# A minibinder at a loop and strand surface of an actinomycete cupin

A proline stands in a loop of the target, a cupin from Actinomycetes, offering its nonpolar ring between a nearby glutamate and an aspartate. Around this loop lie histidines, arginines and strands bearing aliphatic side chains. A minibinder of 63 residues is edited against this surface, each round starting from the running best and being compared with it. All structures and binding outcomes described here are inferred by computation, and none is measured.

Target sequence: MNTHHNGPARPPEAHLSAGEVTNLPAMGEELLADARSANSGSSARTARTVVTLPGLRVTLIALATGSELAEHEAPDAATLTCLTGRVTLRTADRTWPLGQGDIVAIPDRRHSLTAETDAAVLLTVRLA

Starting binder sequence: RRRLTRRETRRRLRDAVRIARELLRERGAKVATIYFNGYSFFVEVDDLLYLVSSDGNYSELLV

Backbone model:
Amino acid sequence: MNTHHNGPARPPEAHLSAGEVTNLPAMGEELLADARSANSGSSARTARTVVTLPGLRVTLIALATGSELAEHEAPDAATLTCLTGRVTLRTADRTWPLGQGDIVAIPDRRHSLTAETDAAVLLTVRLA
Amino acid sequence: RRRLTRRETRRRLRDAVRIARELLRERGAKVATIYFNGYSFFVEVDDLLYLVSSDGNYSELLV
Repeated sequence: MNTHHNGPARPPEAHLSAGEVTNLPAMGEELLADARSANSGSSARTARTVVTLPGLRVTLIALATGSELAEHEAPDAATLTCLTGRVTLRTADRTWPLGQGDIVAIPDRRHSLTAETDAAVLLTVRLA
Repeated sequence: RRRLTRRETRRRLRDAVRIARELLRERGAKVATIYFNGYSFFVEVDDLLYLVSSDGNYSELLV
């Protein structure tokens, strides 16, 4: 494929402007569909920044079944919300299964995330 | 929740700057942004956000 980004394309805004509303589960399904189209049956994840505000970042992450975000340190202030499907958050000594509608404060320890099903999750991080 | 000391902040700022330079070079990018909230440093390059680890390494927050 011979694709180069030099056109004047204006893709849909991934970030919300003041007063804009979007449906996160619907966006999550779009991200999952994109991930499935780009992968021939392998585990995949895609992400899209939804909100950029001074000092606050909100990101939607779509995960195909079996995807893993490998163990890493936590930021000081972040939450993880499961919007669809099921995921499992793990530290060295604890496990948090999360289903639709669940929210957790990300523990201030190294942690990983595994998708038990196709899932969409929302990560909120304080940057400043 | 404990804020970083001045010494810790200076050290982690040096790490953040080093990481930003590395990421700019590796990705051929023109801009890196460093964020600090009193507790954690982050680096953003090409719309990817990284956390600067306490040991001087880094990890992508989303991948």

In the starting model, binder F42, L51 and L61 gather around the proline, target P75. Binder N37 and S40 hydrogen-bond to target D76, and binder S54 to target E73. Target L127 lies against binder Y35, N37, F42 and L49, while target R57 forms a hydrogen bond with binder Y35 and a salt bridge with binder E44.

## The binder's C-terminus and the strands facing the proline loop

Round 1 makes the edit V63A at the binder's C-terminus, and predicted affinity rises. The valine only grazes target L69, whereas the alanine hydrogen-bonds through its backbone to target H72 and H111. Because the new bonds come from the main chain, the smaller side chain probably helps by letting the terminus settle beside the histidines. V63A is carried forward.

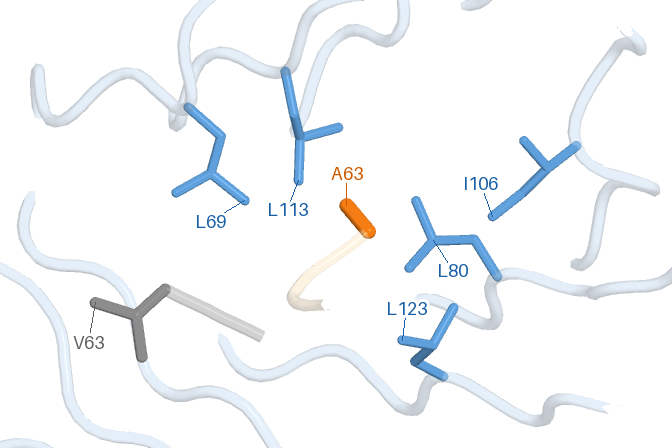
V63A among target L69, L80, I106, L113 and L123, with the old binder laid onto the new pose, the old side chain in gray, the new one in orange and target residues in blue. Each close-up shows one of several predicted models, with close polar atoms joined by dashes; a bond that most other predictions lack is treated as absent in the text.

In round 2, S40Q in the binder's second strand is predicted to destabilize the complex. Serine hydrogen-bonds to both the backbone and the side chain of target D76. Glutamine bonds to the backbone of target A74 and D76 and rests against P75 and D76, but misses the carboxylate. Binder N37 also loses its bonds to target D76 and the R126 backbone, suggesting that the longer amide disturbs a closely fitted polar network. Serine stays.

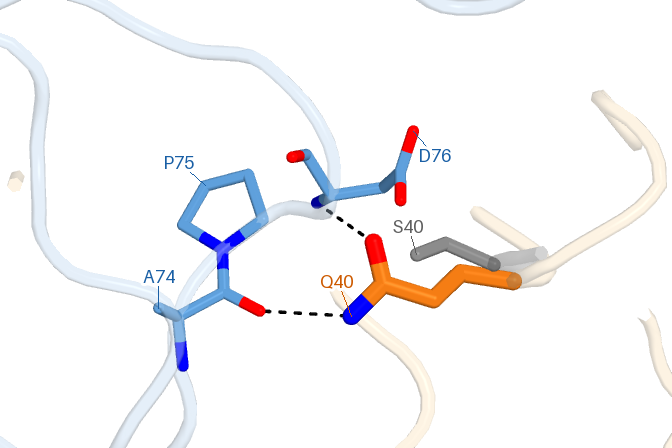
S40Q beside target A74, P75 and D76.

Round 3 tries S40W, which is predicted to be neutral. Tryptophan spreads over target E73, P75 and D76 and, unlike glutamine, keeps a hydrogen bond to the D76 side chain, which may be why its bulk is tolerated. The pose shifts, with binder R2 gaining a salt bridge to target D76 as binder R1 loses one to target D108. The edit is not kept.

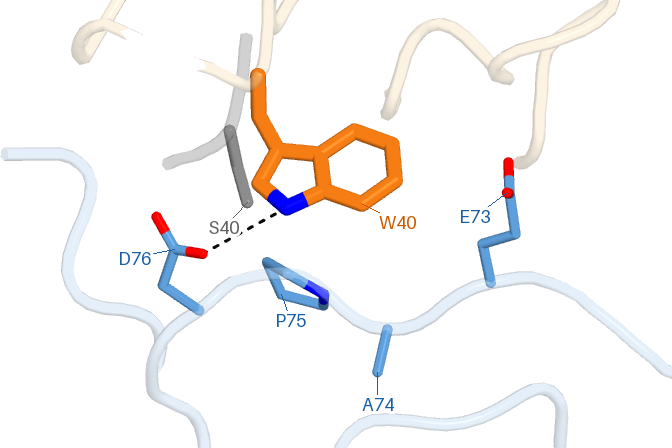
S40W with target E73, A74, P75 and D76.

With F42M in round 4, computed binding goes down. From the binder's second strand, the phenylalanine ring spans target P75, V125 and L127. Methionine retains the latter two but leaves the proline, and binder N37 loses its bond to the target R126 backbone. A flexible chain seems less able than a flat ring to cover loop and strand together, and F42 is retained.

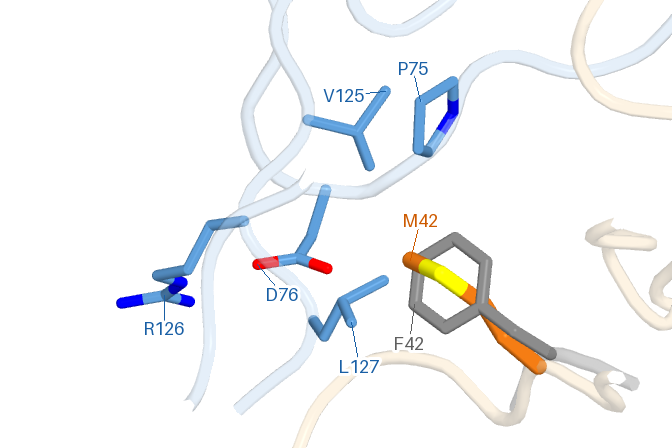
F42M near target P75, D76, V125, R126 and L127.

Round 5 places S53N in the binder's third strand, and predicted affinity is essentially unchanged. Serine makes glancing contact with target E73; asparagine lies more fully against it but adds no hydrogen bond. The closer contact alone appears to be worth little, and the running best stands.

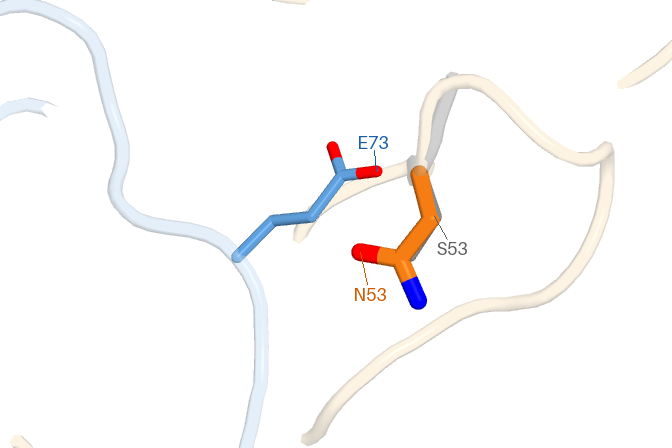
S53N next to target E73.

In round 6, the edit is A63M, and the modelled interface deteriorates. Methionine reaches target L69, but the pose shifts and the terminal backbone bonds to target H72 and H111 disappear. As with the original valine, a larger side chain seems to keep the main chain from the histidines. Alanine remains.

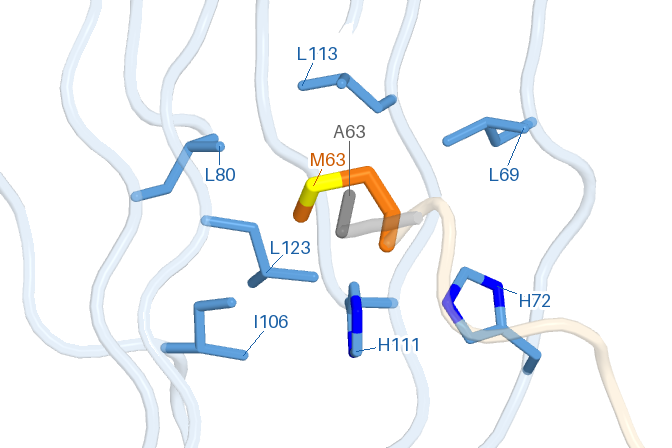
A63M amid target L69, H72, H111 and L113.

## The surface around target L127

Round 7 introduces F36V in the binder's first strand, leaving computed binding about level. Both side chains merely brush target L127 and A128, so the ring has little interfacial contact to lose. Elsewhere, binder N37 gains a hydrogen bond to target R126, and binder S40 settles against target D76 as binder R1 leaves it. The edit is not adopted.

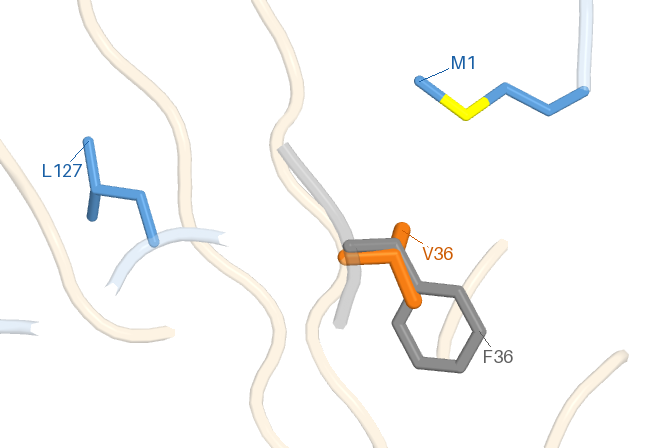
F36V with target M1 and L127.

L49E, in round 8, is predicted to be deleterious. The leucine, on the binder's third strand, lies against target R57 and L127. Glutamate makes no lasting contact with the target, despite the nearby arginine, and the binder takes a different pose. The likely cost is that of stripping water from a carboxylate in a place suited to hydrocarbon. Leucine is kept.

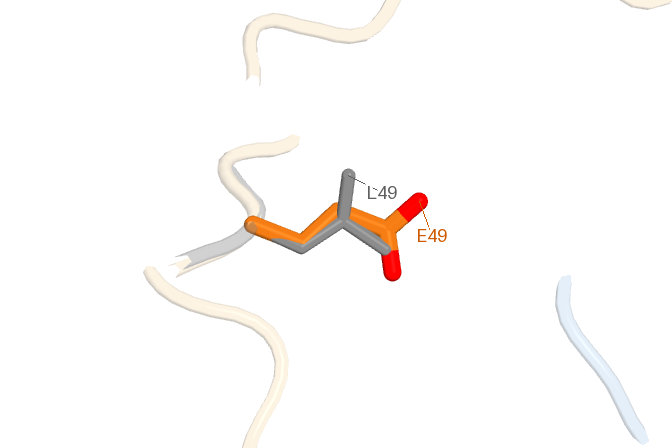
L49E, with the old binder laid onto the new pose and no target residue close enough to draw.

Round 9 tests the opposite charge, L49K, and predicted affinity falls steeply. Lysine likewise gives up target R57 and L127 without finding a steady partner, and the pose again differs. Taken together, the two charges suggest that this position needs a nonpolar side chain; repulsion from target R57 may add to the penalty for lysine. The running best is unchanged.

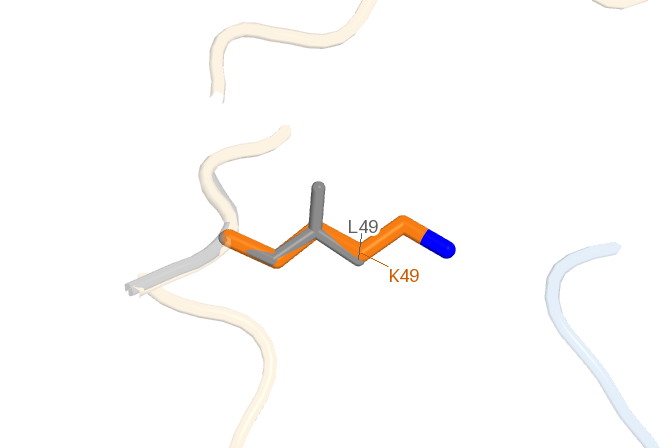
L49K, shown with the old binder superposed on the new pose and no target residue within drawing range.

## The binder's C-terminal tail

In round 10, A63H is predicted to destabilize the complex severely. Where alanine bonds through its backbone to target H72 and H111, the histidine variant cannot be placed reliably on the target, so its contacts offer no explanation. Crowding by the ring would fit the behavior of valine and methionine here, but remains a conjecture. The edit is discarded.

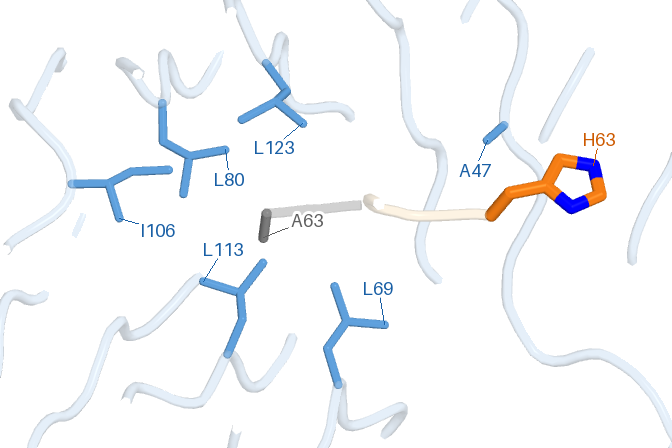
A63H laid onto the earlier design's pose, among target A47, L69, L80, I106, L113 and L123.

Round 11 brings L61M, and the modelled interface improves. The binder's leucine contacts target P75 and V125; methionine keeps the proline and exchanges V125 for target L123. Binder S59 also comes to rest against target H72. An unbranched side chain may let the tail fit more comfortably while keeping the contact nonpolar. L61M joins V63A in the running best.

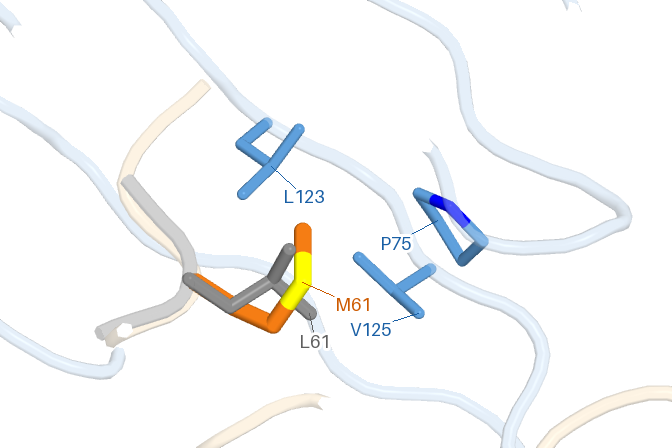
L61M beside target P75, L123 and V125.

## Around target P75 and D76

With L51R in round 12, computed binding goes down sharply. The leucine, in the binder's third strand, lies along target E73, A74 and P75. No dependable pose emerges for the arginine variant, so any structural account is uncertain. A long, charged side chain plausibly cannot reproduce the close fit of leucine, even beside an acidic loop. Leucine stays.

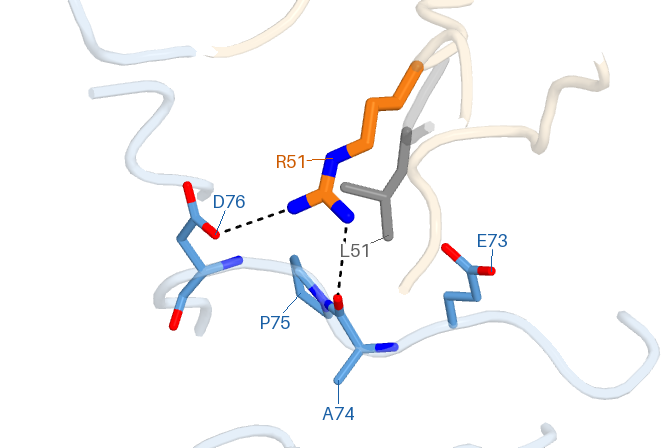
L51R with target E73, A74, P75 and D76.

Round 13 repeats S40Q, now alongside binder M61, and predicted affinity falls. Glutamine again bonds to the backbone of target A74 and D76 while forfeiting serine's bond to the carboxylate. Binder N37 again loses its bonds to target D76 and R126, and binder L51 slips off target A74. A new salt bridge from binder R1 to target D76 apparently does not compensate, and S40 remains.

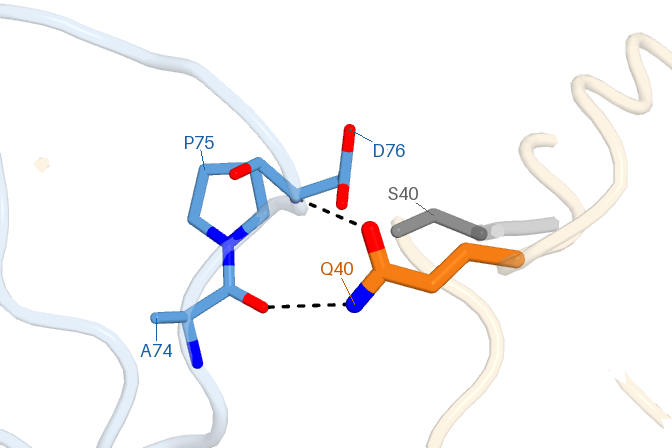
S40Q alongside target A74, P75 and D76.

Round 14 makes F42Y, which is predicted to be strongly deleterious. Tyrosine preserves the ring's contacts with target P75, V125 and L127 and adds hydrogen bonds to the backbone and side chain of target D76. However, binder S40 loses its own bond to that backbone, and binder M61 loses target L123. The hydroxyl may compete for an already satisfied partner while paying to leave water, though the contacts only partly explain so large an effect. Phenylalanine is retained.

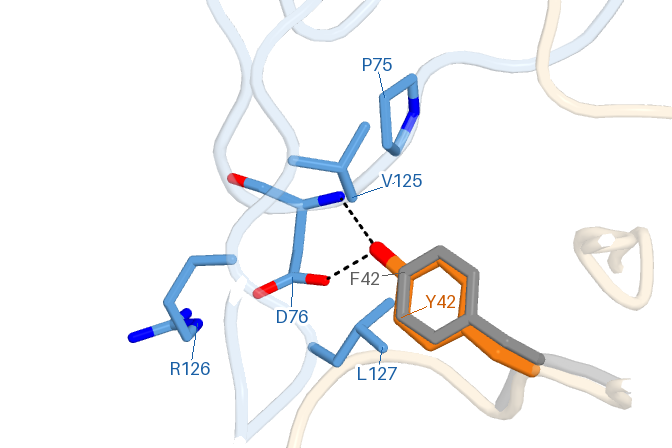
F42Y among target P75, D76, V125, R126 and L127.

In round 15, R1L at the binder's N-terminus makes no appreciable difference to predicted affinity. Arginine rests against target D76 and D108, and leucine against D76 alone. Although both partners are acidic, the positive side chain seems dispensable, perhaps because a chain end is mobile and well solvated. The running best keeps R1.

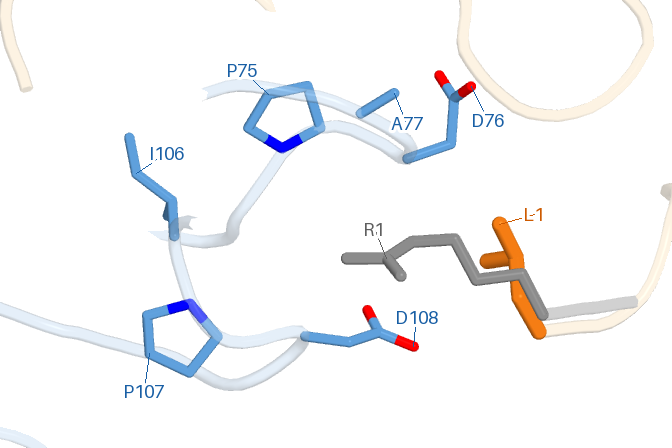
R1L near target P75, D76, I106 and D108.

## Around target H72 and E73

Round 16 applies S53K, and the modelled interface deteriorates markedly. Lysine lies against target E73, as serine does in the running best, but forms no salt bridge with it. Meanwhile, binder N37 and S40 lose their bonds to the target D76 side chain, and binder S59 leaves target H72. Lysine therefore appears to unsettle other contacts for no local return, and it is not kept.

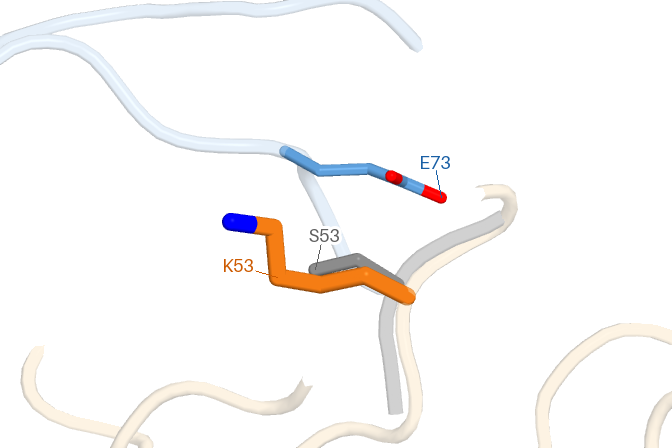
S53K beside target E73.

For A63I, in round 17, computed binding goes down by a wide margin. Alanine bonds through its backbone to target H72 and H111 and now also touches target L113. Isoleucine trades all of this for contact with target L69, and neighboring binder L62 parts from target I61. Every larger residue tried here fares worse in the predictions than alanine, which points to limited room. A63 remains.

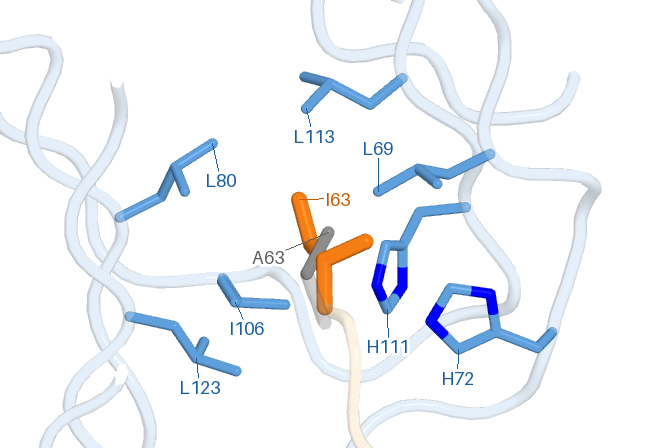
A63I surrounded by target L69, H72, H111 and L113.

In round 18, S53E is predicted to stabilize the complex. Where serine simply touches target E73, glutamate also hydrogen-bonds to its backbone and forms a salt bridge with target R110. These gains seem to outweigh the closeness of the two carboxylates. The arginine could account for the whole series, attracting glutamate, repelling lysine and being largely indifferent to asparagine. Farther away, the backbone of binder D47 bonds to target T49, and binder L49 gains target V125. Binder N37 switches from the backbone of target R126 to that of L127, and binder M61 loses target L123, so neither of those earlier contacts appears essential. S53E is carried forward.

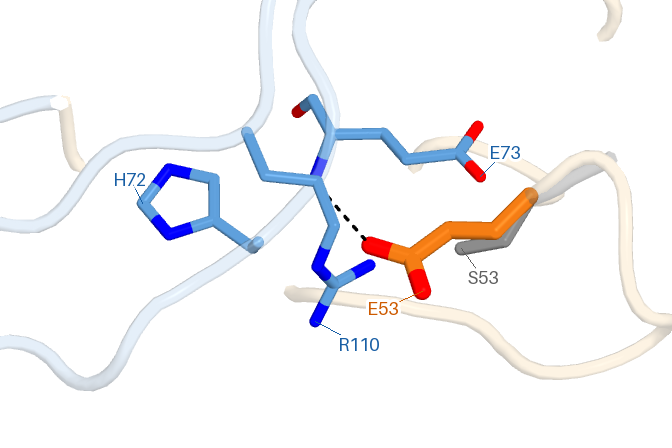
S53E with target H72, E73 and R110.

Round 19 makes L51I, and predicted affinity falls substantially. Leucine covers target E73, A74 and P75, whereas its isomer reaches only the proline. Binder D55 is relieved of the like charge of target E73 and binder N37 regains target A128, evidently without making up the loss. Considered with the arginine variant, this suggests that the position needs both nonpolar character and leucine's shape, branched farther from the backbone. The edit is dropped.

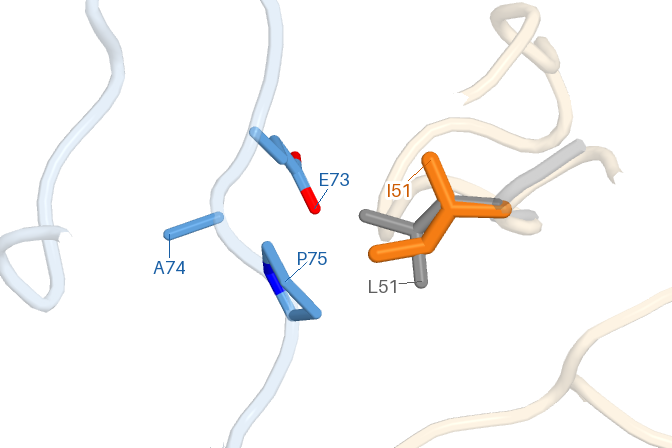
L51I against target E73, A74 and P75.

## The interface as a whole

The overall best design is that of round 18, carrying S53E/L61M/V63A. Its predicted binding is far better than that of the starting design, and its interface is modelled with confidence.

Final binder sequence: RRRLTRRETRRRLRDAVRIARELLRERGAKVATIYFNGYSFFVEVDDLLYLVESDGNYSEMLA

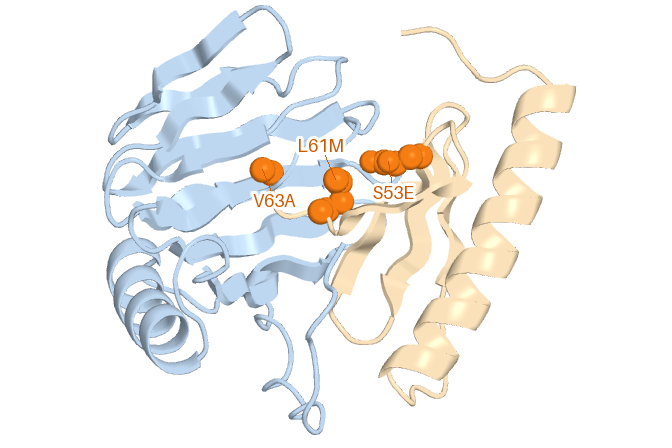
The whole final complex, with the target in pale blue, the binder in pale orange and the side chains changed by S53E/L61M/V63A as orange spheres.

The predictions favor a closely shaped nonpolar center over target P75, V125 and L127. On the binder, this means phenylalanine at 42, leucines at 49 and 51, and methionine in preference to leucine at 61. They disfavor charge at 49 or 51, and even the conservative edits F42M, F42Y and L51I. Binder positions 1 and 36 tolerate the replacements tried.

Around that center, the predictions favor polar groups that fit particular partners. Binder S40 works with binder N37 to hold target D76, an arrangement that tolerates tryptophan at 40 but is disturbed by glutamine. Binder position 53 does best with glutamate, which reaches target R110, and lysine is to be avoided there despite the adjacent target E73. At binder position 63, the predictions prefer alanine to valine, methionine, histidine or isoleucine, probably because a small side chain leaves the terminal backbone free to meet target H72 and H111.